# A nanobody at the helices and loop of ribosomal protein eS17

An isoleucine in a loop, set just ahead of a tyrosine, is the landmark of this site on small ribosomal subunit protein eS17 from a Candidatus Lokiarchaeota archaeon. The starting nanobody meets it with both CDR2 and CDR3, while CDR3 also reaches across a neighboring helical face of aromatic residues and lysines. Every structure here is a prediction, and every effect on binding is a computational judgment of the modelled interface, never a measurement.

Target sequence: MCGKVRTETIKKYANKIYETFSDKFNLDFENNKKVLKDYTIYNSKHFRNRIAGYITRILKTKMMQEKIDNQDTS

Starting nanobody: QVQLVESGGGSVQAGGSLRLSCAASGKTDSINAMGWFRQAPGKEREGVAALSTRGDITYYADSVKGRFTVSLDNAKNTVYLQMNSLKPEDTALYYCAAALIFIKFQLSASNYDYWGQGTQVTVSA

Predicted complex (target, then binder):
Amino acid sequence: MCGKVRTETIKKYANKIYETFSDKFNLDFENNKKVLKDYTIYNSKHFRNRIAGYITRILKTKMMQEKIDNQDTS
Amino acid sequence: QVQLVESGGGSVQAGGSLRLSCAASGKTDSINAMGWFRQAPGKEREGVAALSTRGDITYYADSVKGRFTVSLDNAKNTVYLQMNSLKPEDTALYYCAAALIFIKFQLSASNYDYWGQGTQVTVSA
Repeated sequence: MCGKVRTETIKKYANKIYETFSDKFNLDFENNKKVLKDYTIYNSKHFRNRIAGYITRILKTKMMQEKIDNQDTS
Repeated sequence: QVQLVESGGGSVQAGGSLRLSCAASGKTDSINAMGWFRQAPGKEREGVAALSTRGDITYYADSVKGRFTVSLDNAKNTVYLQMNSLKPEDTALYYCAAALIFIKFQLSASNYDYWGQGTQVTVSA
């Protein structure tokens, strides 16, 4: 049985890494995977990709919320 | 799930040497970073040295470069800090720390999940 990484652990490290290197992440998942590969070492590509996915989702959610807020005010 | 136990602290005169050890136990196969931090009285905790458990990547604080060496015995899950040419300003409580992920280019304590209780190093003039 393959080991599992808890969702809380993914979120914890994603937030710490995003806080540290926020200017290097964007909406492009492939870019965010590359940033993590360049700036972190971990024994699982799957774990790293989950962190990249969470960071990408945070950024996409922020952009969608800003768009919704602007539409609500107009 | 990971326990860290430091040893090797003590009192020495300036110019002397000490070797700190930190034995990790428990779920250690999940650890990708180990390092040493220190806190002197009245000062903030600062990073001293860190390494990746999966590669030959190490980082040192500028204040200890050339004098301190961090190393890892993976078979024993033990990290060492060899401290040479000790100075009174090296006096501090030294902590071993470990994390699930090694984050490059920094020695921030906030990125470490597991901590030992600390071992005192005192360097007299």

Residues are numbered sequentially along each chain, without an antibody numbering scheme. Each mutant carries one substitution in the binder and is compared with the working design, the best sequence up to that point.

## Lys16 and the flanks of the loop

Ser110→Asp alters a CDR3 residue that forms a backbone hydrogen bond to the target's Lys16. The substitution is predicted to be neutral and is not kept. Aspartate packs against Lys16 and forms a salt bridge, but the hydrogen bond is gone, so one polar link may simply replace another.

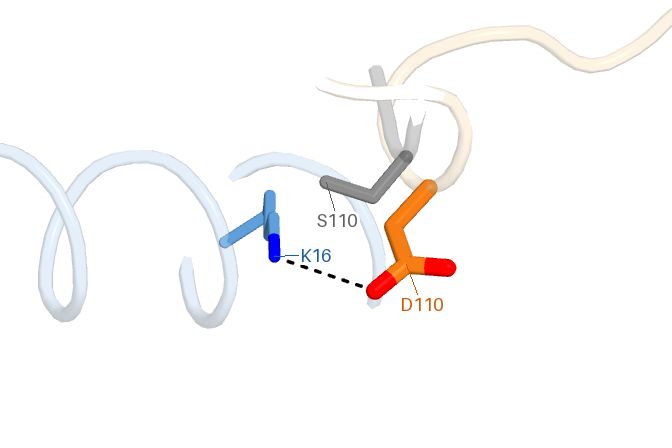
Ser110→Asp beside target Lys16, with the old side chain gray, the new one orange and target residues blue. Each close-up shows one of several predicted models, with close polar atoms joined by dashes; the description keeps to bonds found in a majority of the models.

In CDR3, Lys104→Arg replaces a side chain that lies against the target's Asp38, Tyr39 and Ile41. Lys104 also hydrogen-bonds to the backbone of Asp38 and pairs main chain to main chain with Tyr39. Predicted binding is about the same, and lysine stays. Arginine retains both bonds and the Tyr39 packing, which suggests that either long, basic side chain can serve.

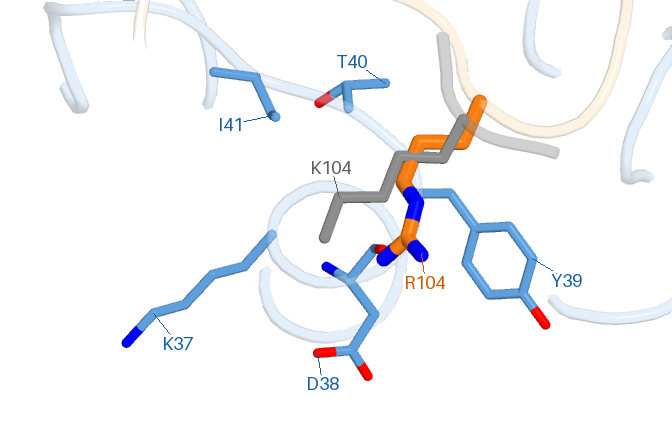
Lys104→Arg with target residues Lys37 through Ile41.

Arg54→Asn shortens a CDR2 residue that rests on the target's Ile41. The mutant performs comparably in silico and is set aside. Asparagine only grazes Ile41, so the arginine's packing probably contributes little.

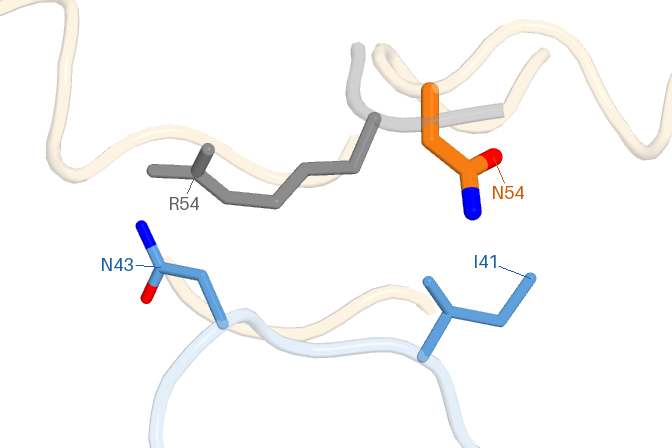
Arg54→Asn near target Ile41 and Asn43.

Asn111→Thr changes a CDR3 residue that just brushes the target's Lys16. It is predicted to strengthen binding, and this mutant becomes the working design. Thr111 packs against Lys16 and makes a backbone hydrogen bond to Tyr13. Its compact, branched side chain may seat this stretch of CDR3 more closely on the helix.

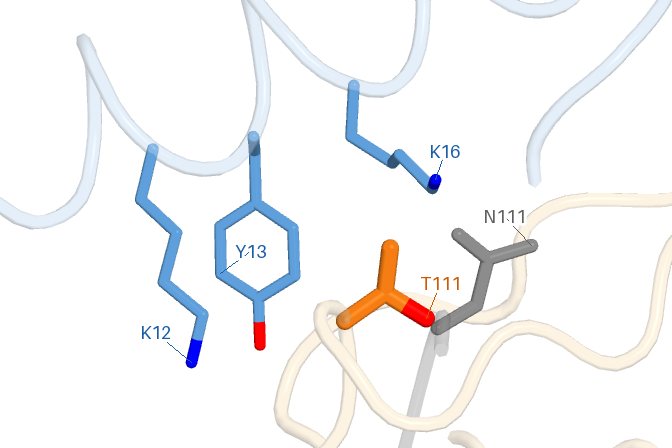
Asn111→Thr with target Lys12, Tyr13 and Lys16.

## Tyr42 and the helical face

Asn32→Asp puts a charge on the CDR1 residue that leans on the target's Tyr42. The mutant underperforms in silico and is dropped. Yet aspartate keeps that contact, packs against Asn43 and hydrogen-bonds to both its side chain and its backbone, while binder Ser52 reaches Ile41. The cost of stripping water from a carboxylate may outweigh these gains.

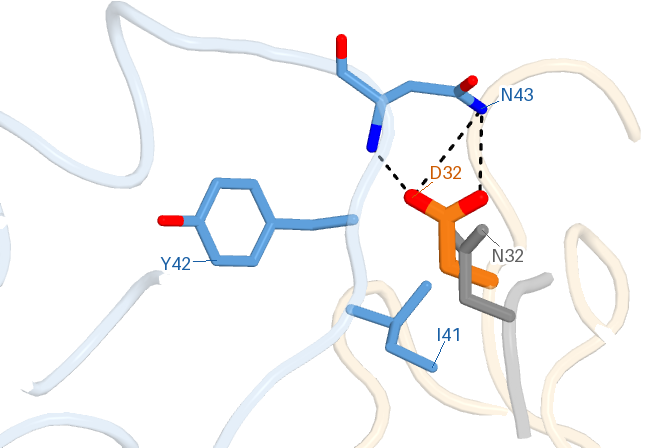
Asn32→Asp with target Ile41, Tyr42 and Asn43.

Thr111→Trp brings a large ring system to the position that packs on the target's Lys16 and bonds through its backbone to Tyr13. This is expected to hurt, so threonine remains. Tryptophan spreads over Lys16, Ile17 and Thr20, and binder Ile103 and Lys104 gain contact with Thr40. However, both position 111 and binder Leu100 lose their backbone hydrogen bonds to Tyr13, suggesting that the bulk shifts CDR3 on the helix.

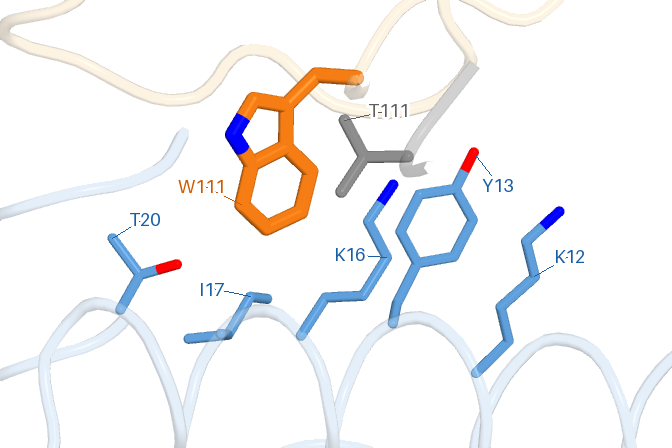
Thr111→Trp with target Lys12, Tyr13, Lys16, Ile17 and Thr20.

Asn32→Ile makes the CDR1 neighbor of the target's Tyr42 nonpolar. The substitution is predicted to be beneficial and joins Thr111 in the working design. Isoleucine packs across Ile41, Tyr42 and Asn43. Taken with the aspartate result, this suggests that covering the loop's hydrophobic surface is worth more here than adding hydrogen bonds.

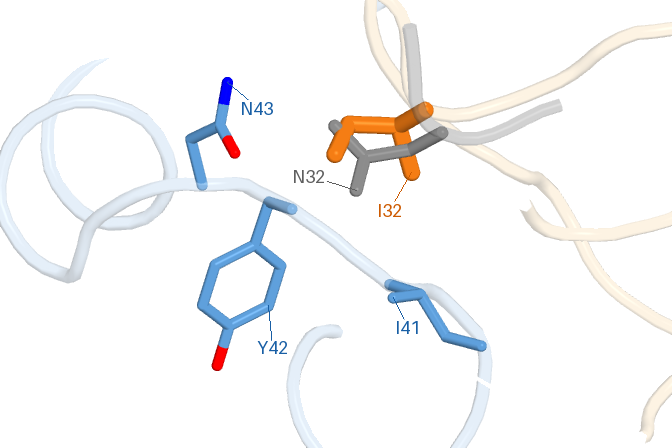
Asn32→Ile with target Ile41, Tyr42 and Asn43.

Phe105→Met removes a CDR3 ring that, in the working design, sits against the target's Phe21 and Tyr39. Little change in binding is predicted, and phenylalanine is retained. Methionine reaches both partners, so a flexible hydrophobic chain can apparently stand in. Nearby contacts are reshuffled: binder Ser108 gains Lys16 and Thr111 gains Tyr13, while Ile103 leaves Phe21 and Ser110 loses its bond to Lys16.

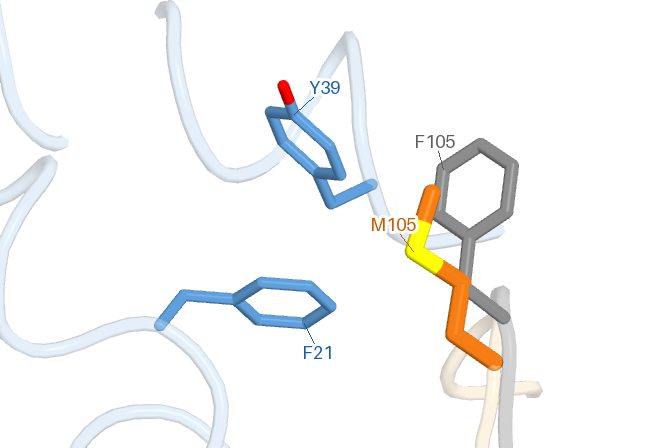
Phe105→Met with target Phe21 and Tyr39.

Ile101→Phe enlarges the CDR3 side chain nestled among the target's Tyr13, Thr40, Tyr42 and Phe47. It is predicted to weaken binding greatly and is discarded. The ring keeps all those neighbors and adds Ile17 and Ile51, but binder Asp113 no longer packs on Tyr13, and Ser110 loses its bond to Lys16. The pocket may accept a ring only at some cost to the surrounding fit.

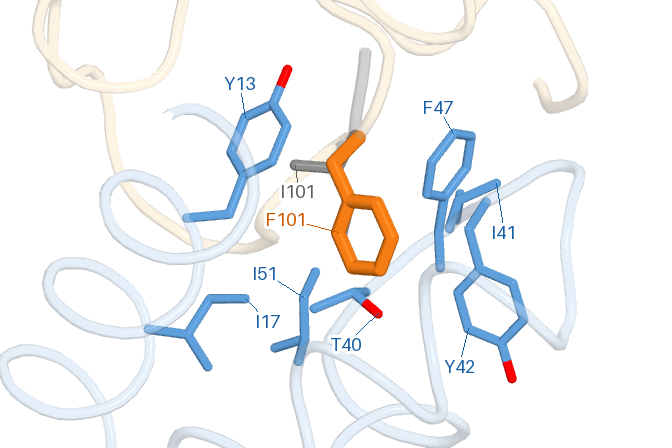
Ile101→Phe among target Tyr13, Ile17, Thr40, Ile41, Tyr42, Phe47 and Ile51.

## Around Ile41 and Lys12

Ile57→Leu moves the branch point of a CDR2 side chain that now only skims the target's Ile41. The predicted effect is neutral, leaving the working design unchanged. Leucine is just as marginal, which probably explains the tolerance. Binder Ser110 loses its bond to Lys16 here too, so that bond seems dispensable.

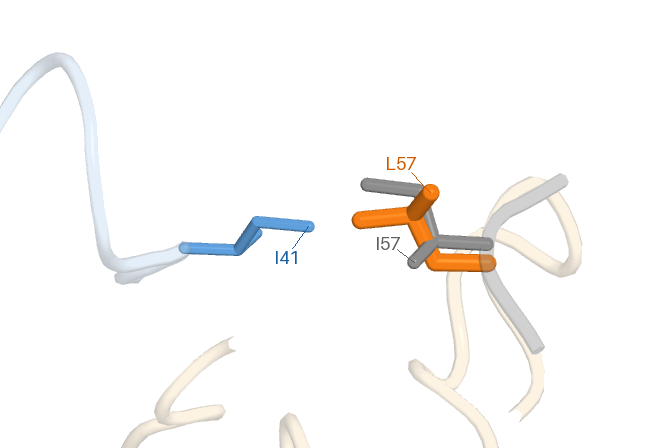
Ile57→Leu near target Ile41.

Asp113→Lys reverses the charge of a CDR3 residue that forms a salt bridge with the target's Lys12 and both packs on and hydrogen-bonds to Tyr13. The mutant underperforms badly in silico and is rejected. Lysine finds no lasting partner on the target. Losing both polar links, and placing a positive charge near Lys12, are the likely causes.

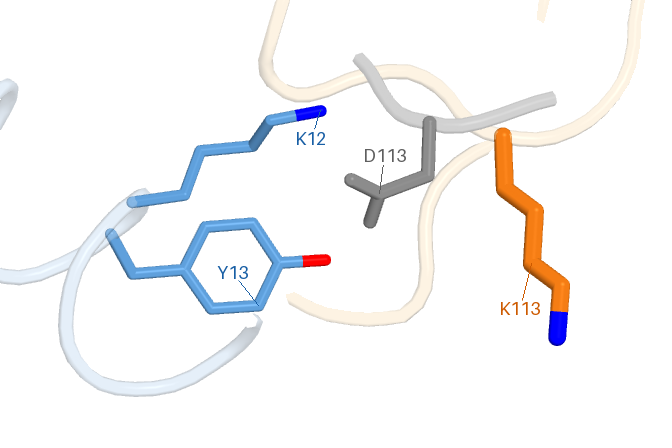
Asp113→Lys with target Lys12 and Tyr13.

Phe102→Gln exchanges a ring for an amide at a CDR3 position that packs on the target's Ile41 and pairs with its backbone. This is predicted to be strongly deleterious, and phenylalanine stays. The backbone bond survives, but the packing does not. Binder Arg54 also leaves Ile41, and Phe105 leaves Phe21 and Tyr39, so the ring probably supports its neighbors as well as covering Ile41.

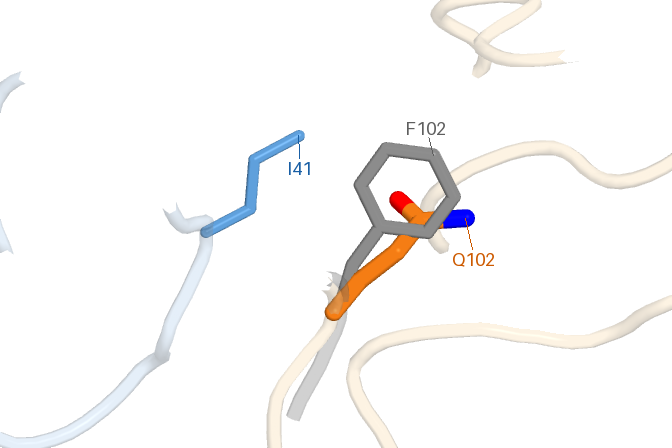
Phe102→Gln beside target Ile41.

Arg54→Lys keeps the positive charge at a CDR2 position that now both touches the target's Ile41 and hydrogen-bonds to Asn43. It is expected neither to help nor to hurt, and is not adopted. Lysine holds the Ile41 contact without the hydrogen bond, and binder Gln106 picks up Thr20. As with asparagine, little seems to depend on this side chain.

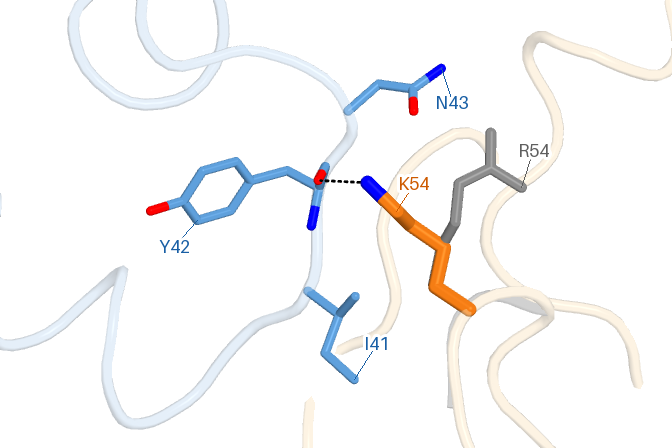
Arg54→Lys with target Ile41, Tyr42 and Asn43.

Asp113→Trp substitutes a bulky aromatic for the carboxylate that engages the target's Lys12 and Tyr13. Much weaker binding is predicted, so aspartate is kept. Tryptophan lies against Thr9 and Lys12, and binder Thr111 gains contact with Tyr13, but the salt bridge and hydrogen bond at position 113 disappear. Lysine lacks these too, pointing to the carboxylate as the feature that matters.

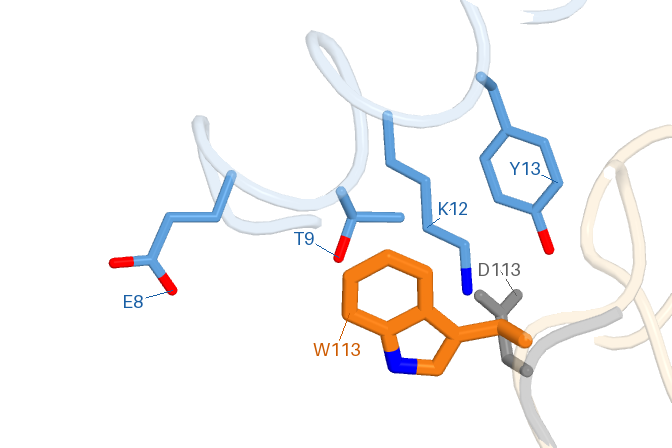
Asp113→Trp with target Glu8, Thr9, Lys12 and Tyr13.

## Tyr39 and the rim of the site

Lys104→Asp shortens and reverses the charge of a residue that runs along the target from Asp38 to Ile41, bonding to the backbones of Asp38 and Tyr39. The substitution is expected to hurt severely and is abandoned. The mutant has no reliable modelled placement, so its contacts cannot be read. Plausibly, aspartate is repelled by Asp38 and cannot donate a side-chain hydrogen bond as lysine and arginine can.

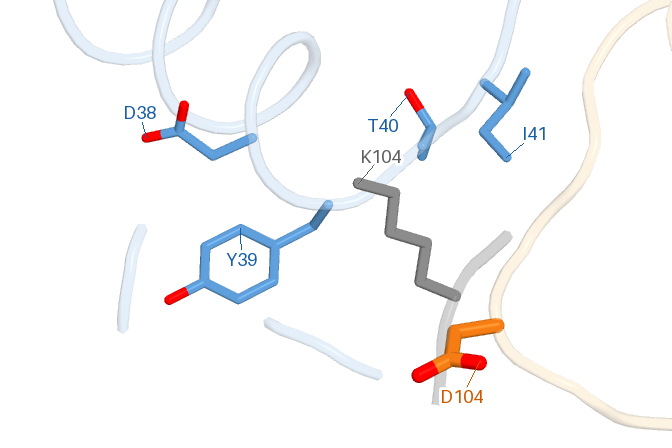
Lys104→Asp with target Asp38, Tyr39, Thr40 and Ile41.

Lys104→Tyr places an uncharged ring along the same Asp38 to Ile41 stretch of the target. It is predicted to weaken binding sharply, and lysine again remains. Here too the binding arrangement is uncertain. Because tyrosine carries no negative charge, repulsion cannot explain both results, and a need for a long, flexible, basic side chain better fits all the variants.

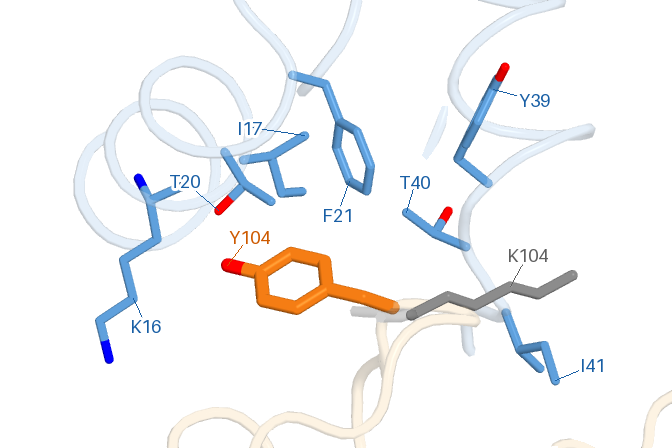
Lys104→Tyr with target Lys16, Ile17, Thr20, Phe21, Tyr39, Thr40 and Ile41.

Asp29→Asn removes a charge from a CDR1 residue that scarcely reaches the target's Asn43. The mutant is on a par with the working design in silico and is not taken forward. Asparagine is equally peripheral, so the charge probably matters little.

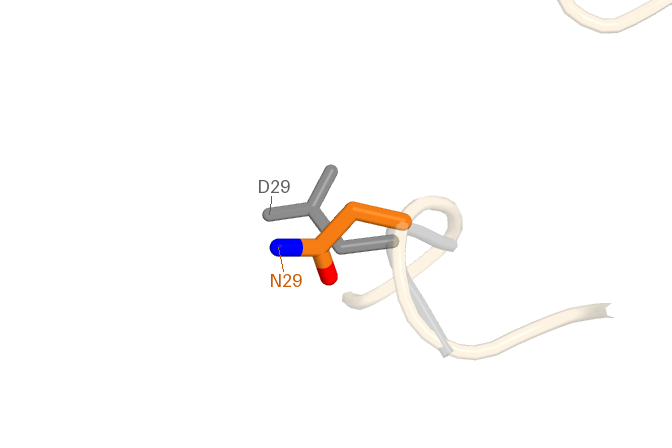
Asp29→Asn, with no target residue close enough to be drawn.

Phe105→Tyr adds a hydroxyl to the CDR3 ring facing the target's Phe21 and Tyr39. This mutant outperforms the working design in silico and replaces it. Tyrosine keeps the same partners. Binder Ser108 gains Lys16 and Thr111 gains Tyr13, while Lys104 leaves Ile41 and Ser110 loses its bond to Lys16. The neutral methionine mutant shows the same gains, so the contacts do not explain the improvement.

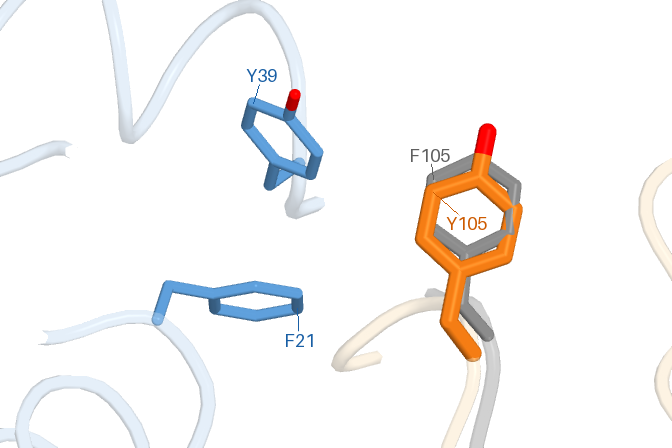
Phe105→Tyr with target Phe21 and Tyr39.

Gly55→Arg adds a long side chain at a CDR2 position with no consistent target contact. It is predicted to be neutral, and glycine stays. Arginine reaches the target's Ile41, but further packing on this already well-attended residue seems to add little.

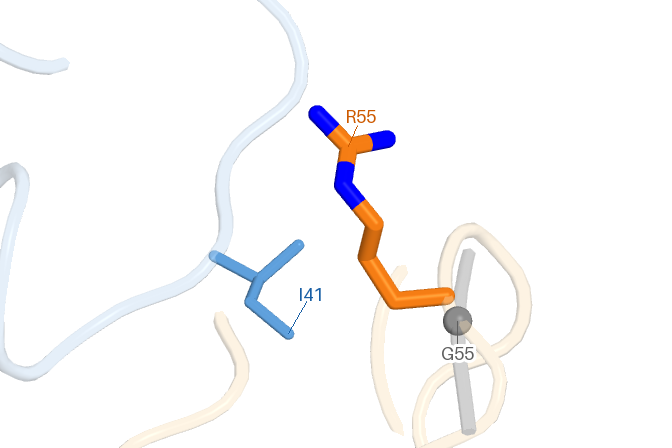
Gly55→Arg beside target Ile41.

## The assembled interface

The best design carries Asn32→Ile, Phe105→Tyr and Asn111→Thr. It far outperforms the starting nanobody in silico, and its interface is predicted with confidence.

Final nanobody: QVQLVESGGGSVQAGGSLRLSCAASGKTDSIIAMGWFRQAPGKEREGVAALSTRGDITYYADSVKGRFTVSLDNAKNTVYLQMNSLKPEDTALYYCAAALIFIKYQLSASTYDYWGQGTQVTVSA

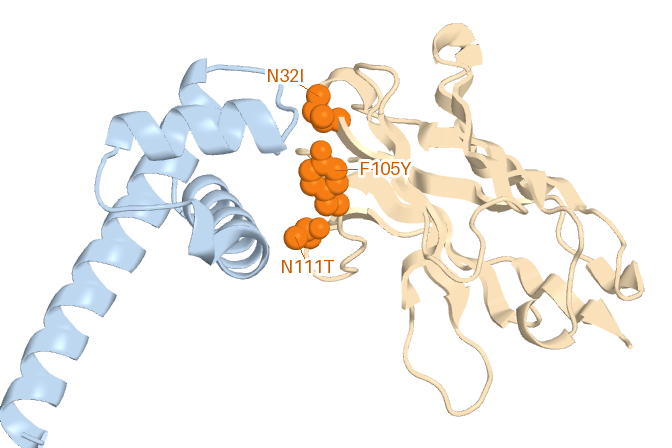
The final complex, with the target pale blue, the binder pale orange and the side chains that differ from the start shown as orange spheres.

The predictions favor a binder whose CDR3 spans the target's helical face and pairs with the backbone at Tyr39 and Ile41. At its center, they favor isoleucine over a larger ring at binder position 101, among the target's Tyr13, Thr40, Tyr42 and Phe47, and phenylalanine at 102 to cover Ile41. Two charged residues flank this core: aspartate at 113 for the target's Lys12 and Tyr13, and lysine or arginine at 104 for the backbone of Asp38.

Farther out, the computed preference is for nonpolar isoleucine at 32 against the target's loop, tyrosine at 105 against Phe21 and Tyr39, and compact threonine at 111 against Tyr13 and Lys16. Binder positions 29, 54, 55, 57 and 110 tolerate the substitutions tried, without predicted gain. The changes to avoid, according to these models, are extra bulk at 101 or 111, an acid at 32, a polar replacement for the ring at 102, and loss of the native charge at 104 or 113, even where the new side chain touches more of the target.